# Sequence variants of a minibinder against RNA 2',3'-cyclic phosphodiesterase

The target was RNA 2',3'-cyclic phosphodiesterase from Thermoproteota.

Target sequence: MSEPIRSFIAVDVTAKAVIEAVSRLQRELLSTGADLKPVELHNLHLTLIFLGEQPKRTLDEVAKKLEQLNFRRFEVEFRGVGAFPNSSSPRVIWVDVGRGRRELVDLAHAVRELVRDIAREDEEFTPHLTIARVKGPRNKEKLAEMIGRHSSDVFGAVEVSEVKLKRSILTPRGPIYSDLYVKRLSA

Starting minibinder: MLTSEELKKILDALVNSNFSRKRKKELVLEVAKSLSKEEFELFKKVLDEAMFKALREDISEGSPDFKTYIAFGQVMFKFWLENYKNQ

All structures and binding effects described here were computed, and it would take experiments to confirm them.

Mutant 1 combined F52S and L55E, in the binder's third helix, with D58V in the following loop. F52 had rested against the target's R91 and its V134–P137 stretch, L55 against R91 and R133, and D58 against L170. Predicted binding was essentially unchanged, and the starting design stayed in place. S52 hydrogen-bonded to target R91, E55 made a backbone hydrogen bond with K135, and V58 only grazed L170 and T171. The new polar contacts, including a salt bridge from binder D48 to target K140, may have offset the lost aromatic packing.

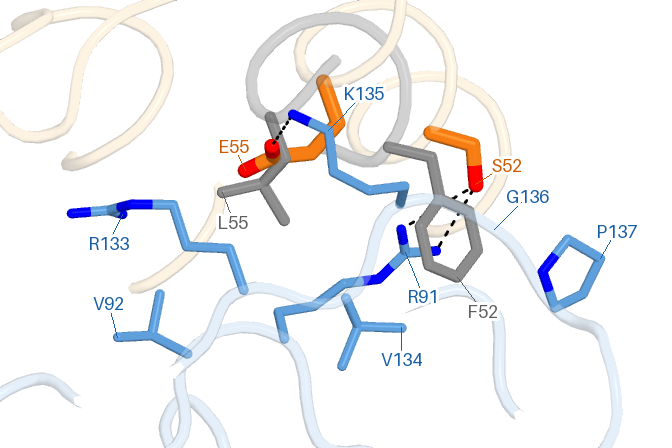
L55E and F52S near target R91, R133 and K135, with old side chains in gray, new ones in orange and target residues in blue. Only one of the repeated predictions is pictured each time, with dashes for its possible hydrogen bonds; the discussion ignores those that don't recur across predictions.

Mutant 2 paired D58V with F66T in the fourth helix. D58 had touched target L170, while F66 had leaned on target V92. The pair ranked lower than the starting design and was dropped. No reliable bound structure emerged, so the new contacts were unknown. Since D58V had been tolerated in mutant 1, the loss of hydrophobic contact with V92 was the more likely cause.

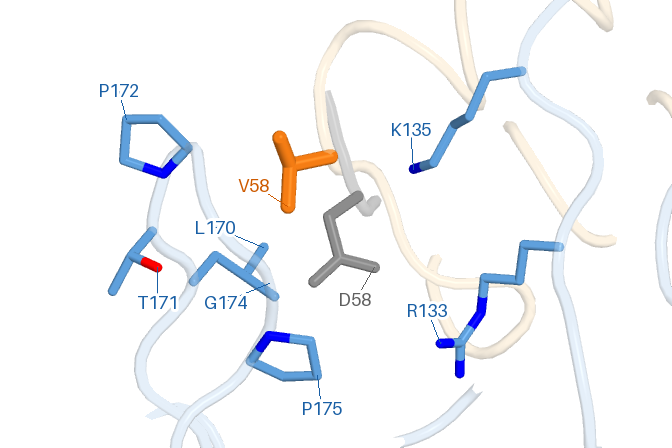
D58V beside target K135, L170 and T171.

Mutant 3 carried F52L and the loop edit S63E. F52 had covered target R91 and V134–P137, whereas S63 had scarcely reached target R6 and F50. Predicted binding was greatly improved, making this the best design so far. E63 formed a salt bridge with R6 and lay against F50, while L52 kept contact with R91, V134 and G136. The longer, negatively charged glutamate plausibly supplied the gain by reaching the arginine, although neither edit was tested alone.

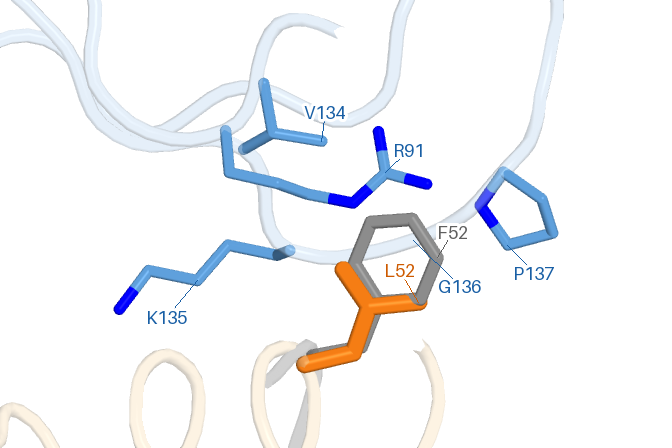
F52L against target R91 and V134–P137.

Mutant 4 introduced R56K in the third helix and E63G in the loop. R56 had lain along target K135 and hydrogen-bonded to its backbone, and E63 had engaged target R6 and F50. The combination was predicted to be strongly deleterious and was not kept. The binder could not be placed with confidence. Glycine cannot form the R6 salt bridge and may have loosened the loop, while lysine may have been a poor substitute for arginine's hydrogen bonding.

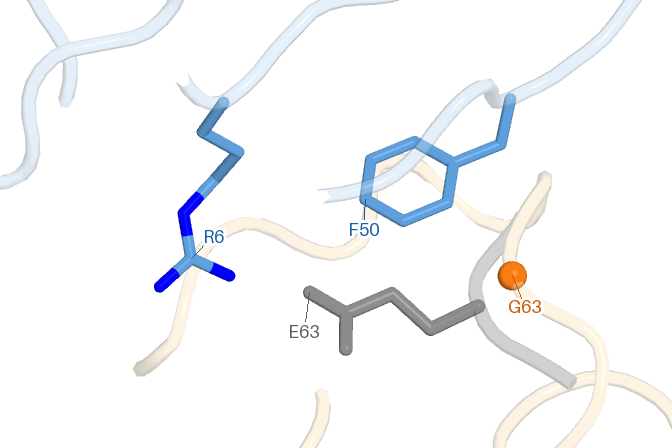
E63G with target R6 and F50.

Mutant 5 made the edits R21W in the second helix and K67H in the fourth. R21 had formed salt bridges with target E121 and E123. K67 had also paired with E121, despite sitting near the target's positive R112. This mutant ranked far lower than mutant 3, and its binding geometry was uncertain. Replacing both positive side chains with largely uncharged rings probably removed much of the attraction to this acidic target loop.

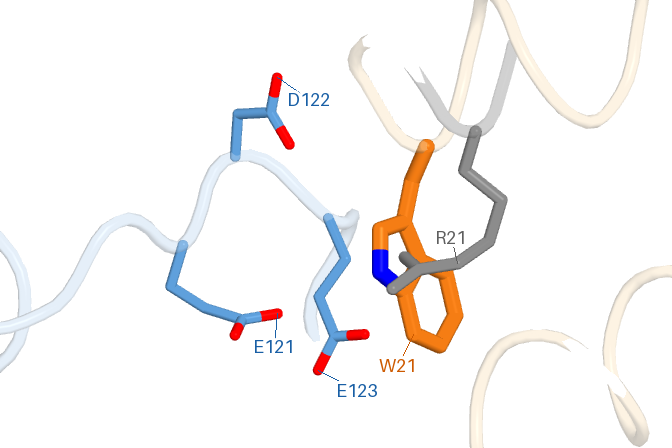
R21W next to target E121, D122 and E123.

Mutant 6 joined G62N in the loop to F77H in the fourth helix. G62 had only brushed target F50, and F77 had sat against target N86. Predicted binding improved, and both edits were carried forward. N62 nestled against target T47 and hydrogen-bonded to it, H77 retained the N86 contact, and binder E61 gained a hydrogen bond to target H128. A better anchored loop was a reasonable explanation, though the histidine may also have contributed.

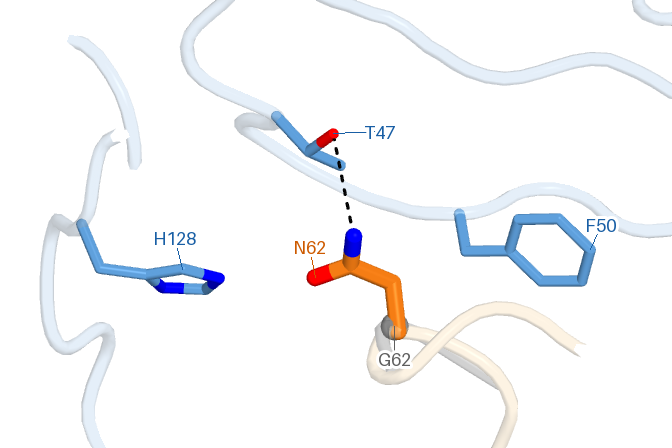
G62N among target T47, F50 and H128.

Mutant 7 shifted a negative charge along the loop through E61N and N62D. E61 had touched target V92, hydrogen-bonded to H128 and T130, and formed a salt bridge with R133. N62 had bonded to target T47. The change was predicted to be neutral, so mutant 6 remained the best design so far. N61 still touched V92 and hydrogen-bonded to T130 and R133, and D62 preserved the T47 bond. Either an amide or an acid seemed workable at these positions, at least when exchanged together.

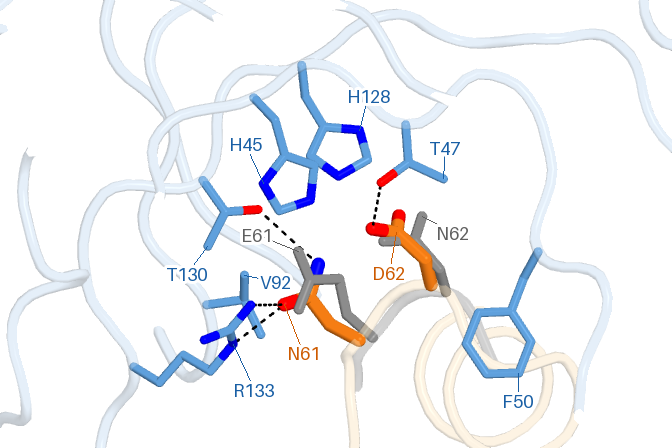
E61N and N62D with target T47, H128, T130 and R133.

Mutant 8 tested R21V with L55M. R21 had made salt bridges across target E121, D122 and E123, while L55 had contacted target R91 and R133 and shared a backbone hydrogen bond with K135. Predicted binding was reduced, and the edits were set aside. V21 still touched D122 and E123 but offered no charge, and binder K25 lost its salt bridge to E123. M55 kept the R133 and K135 contacts but not R91. Weaker charge pairing with the acidic loop was the likeliest cost.

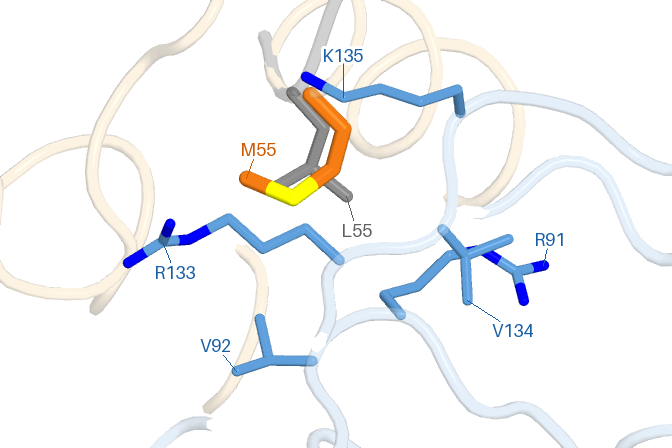
L55M near target R91, R133 and K135.

Mutant 9 contained K25A in the second helix and R56D in the third. K25 had paired with target E123, and R56 had held the backbone of target K135. It ranked lower than mutant 6. A25 had no lasting target contact, and D56 touched L170 instead. Neighboring contacts rearranged too: binder E57 reached target K37 and R133, while binder D58 lost a salt bridge to K135. The new arrangement apparently did not make up for the interactions given away.

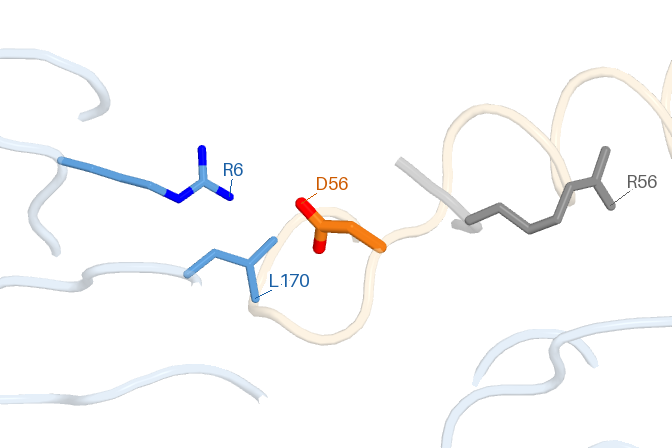
R56D with target R6 and L170, the old binder superimposed on the new pose.

Mutant 10 brought together M51W in the third helix, D58V in the loop and Q74Y in the fourth helix. M51 had fitted against target P85 and R91, D58 had paired with K135, and Q74 had touched P85 and hydrogen-bonded to its backbone. Predicted binding was sharply reduced, leaving mutant 6 in place. There was no dependable structure to inspect, but two bulky aromatic side chains may have crowded the surface around P85.

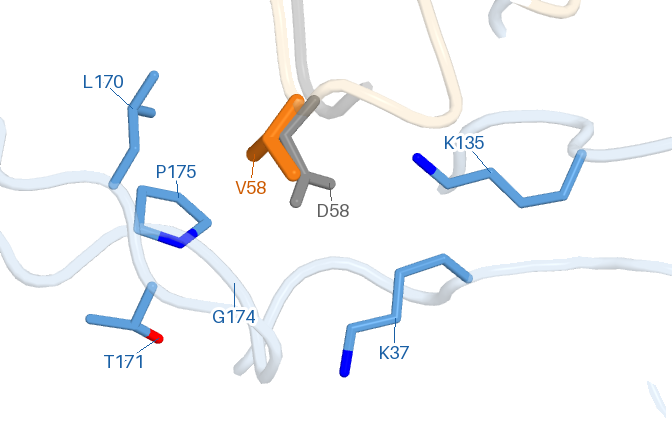
D58V amid target K37, K135, L170 and P175.

Mutant 11 combined E57T in the third helix with K67E. E57 had made only glancing contact with target L170, whereas K67 had formed a salt bridge with target E121, close to R112. These edits were predicted to be highly deleterious and were discarded. Neither new side chain held a steady target contact, and binder L52, R56 and E61 each lost some packing. Reversing the charge at position 67 probably turned attraction to E121 into repulsion, with no compensating bridge to R112.

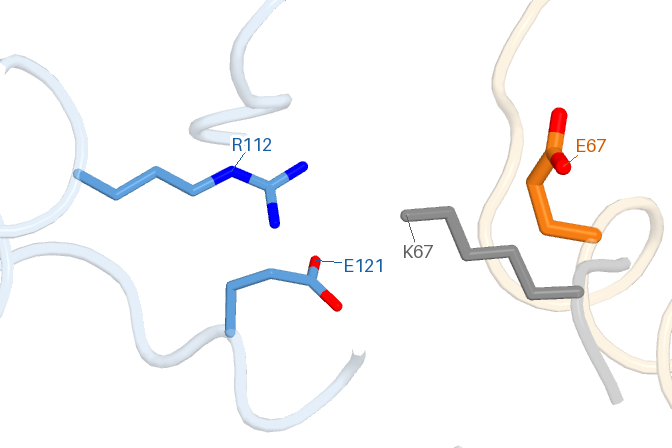
K67E alongside target R112 and E121.

Mutant 12 consisted of M51E, D58L and Q74A. As before, M51 had contacted target P85 and R91, D58 had bridged to K135, and Q74 had bonded to the P85 backbone. It ranked far lower than the best design so far and gave no trustworthy binding mode. Crowding was an unlikely explanation this time. Together with mutant 10, the result suggested a need for methionine's flexible hydrophobic chain, glutamine's hydrogen bond or aspartate's charge, without distinguishing among them.

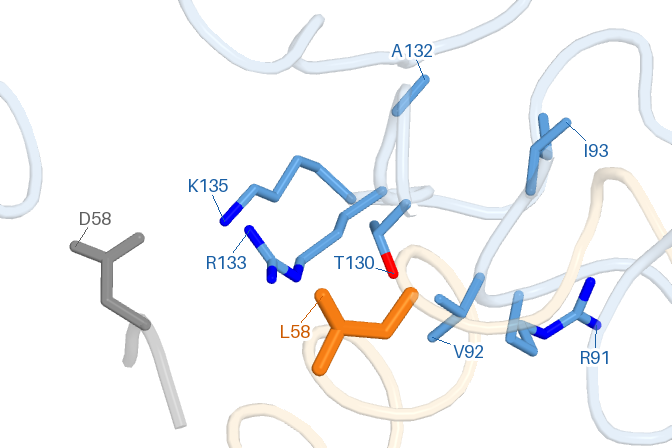
D58L with target R91, R133 and K135, the variant superimposed on the earlier design's pose.

Mutant 13 comprised L52F, L55A and the fourth-helix edit Y69L. L52 had touched target R91, V134 and G136, L55 had met R91, R133 and K135, and Y69 had made no persistent target contact. It ranked higher than mutant 6 and became the best design so far. F52 extended its coverage to K135 and P137, A55 sat against R133 and K135, and L69 stayed off the interface. Binder D58 traded its K135 bridge for contacts with target K37 and P175. A small neighbor may have helped the aromatic ring settle, but the three edits were not separated.

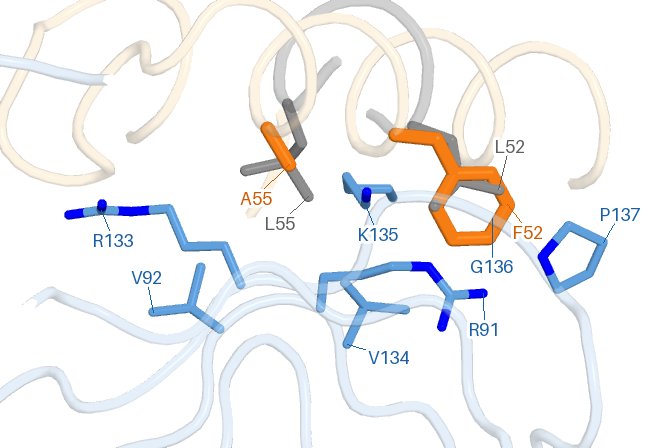
L52F and L55A facing target R91 and R133–P137.

Mutant 14 introduced two tyrosines, M51Y and the loop edit I59Y. M51 had rested on target P85 and R91, while I59 had merely skimmed R6, R133 and L170. Compared with mutant 13, predicted binding was greatly reduced. Y51 touched R91 and hydrogen-bonded to its backbone but no longer met P85, and Y59 remained peripheral. Binder A55, D58 and E61 also lost packing, suggesting that one or both rings disturbed the wider fit.

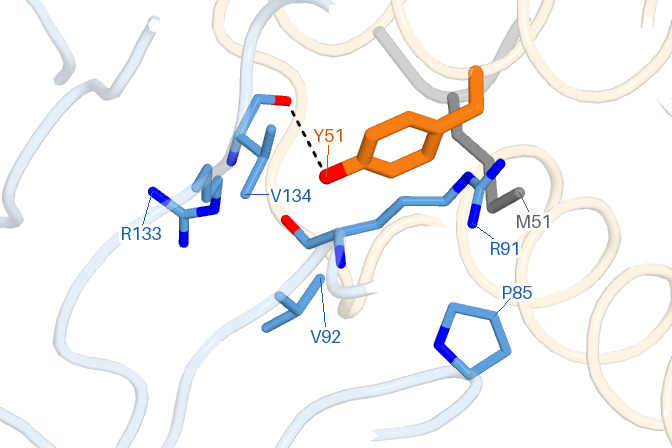
M51Y close to target P85, R91 and V92.

Mutant 15 grouped R21S, M51Y and Q74L. R21 had paired with target E121 and E123, M51 had touched P85 and R91, and Q74 had bonded to the P85 backbone. The set was predicted to be strongly deleterious and was not adopted. S21 hydrogen-bonded with D122 and E123 but formed no salt bridges. Y51 again missed P85, and L74 touched it without a hydrogen bond. Any of these losses could have mattered, although the recurrence of M51Y cast further suspicion on it.

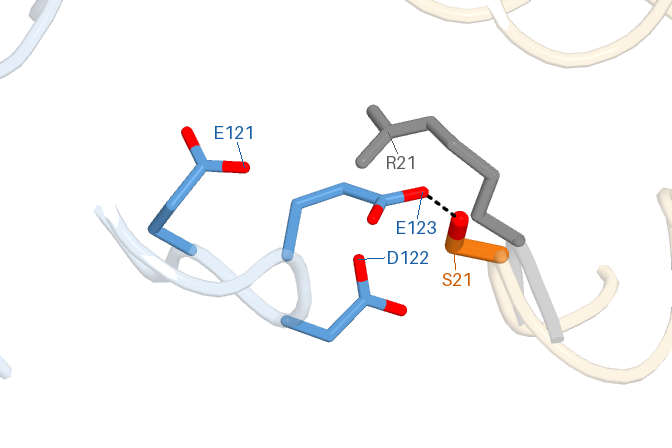
R21S by target E121, D122 and E123.

Mutant 16 coupled F52I with E63S. F52 had spanned target R91 and V134–P137, and E63 had bridged to R6 while touching F50. The result ranked far lower than mutant 13. I52 lost contact with V134 and P137, S63 kept F50 but lost the salt bridge, and binder A55 and E61 shed some packing. This fitted the importance of E63 suggested by mutants 3 and 4, though isoleucine's smaller, branched shape may have added to the cost.

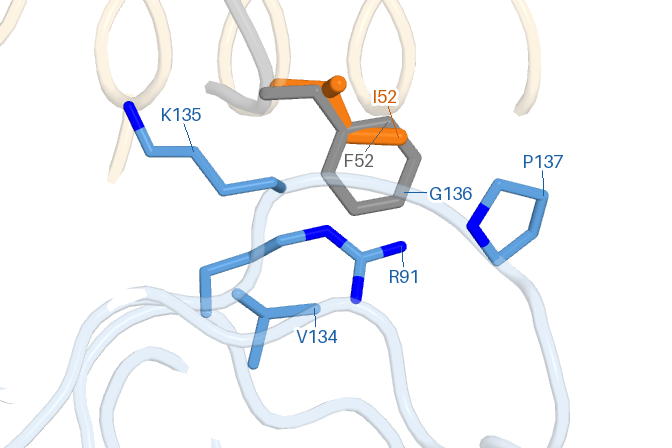
F52I opposite target R91 and V134–P137.

The best design overall was mutant 13, which ranked far higher than the start and had a confidently predicted interface. It carried L55A, G62N, S63E, Y69L and F77H, with position 52 back at its original phenylalanine.

Final sequence: MLTSEELKKILDALVNSNFSRKRKKELVLEVAKSLSKEEFELFKKVLDEAMFKAAREDISENEPDFKTLIAFGQVMHKFWLENYKNQ

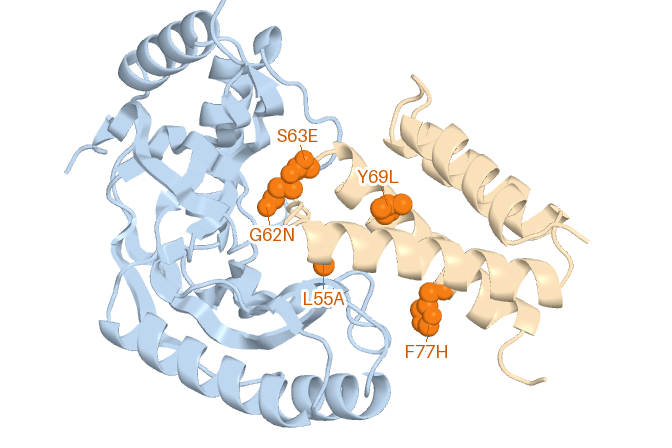
The final complex, with the target in pale blue, the binder in pale orange and side chains that differ from the start as orange spheres.

Against this target, the predictions favored matching charge patch by patch. Positive side chains at binder positions 21, 25 and 67 suited the target's acidic E121–E123 loop. Negative ones at binder D48, D58, E61 and E63 met target R91, K37, R133 and R6, respectively. Among those acids, E63 had the strongest support, while positions 61 and 62 accepted another pairing that preserved hydrogen bonds to target T130 and T47.

The favored packing came from binder M51 against target P85 and R91, binder F52 across the target's V134–P137 stretch with a small A55 beside it, and binder F66 against target V92. Binder R56 and Q74 added hydrogen bonds to the target backbone at K135 and P85. Because edits always came in groups, these individual preferences remained inferences. The predictions disfavored designs that removed or reversed the positive charges, shortened E63, or replaced M51 and Q74, whether with bulky rings or with side chains lacking their packing and hydrogen-bonding chemistry.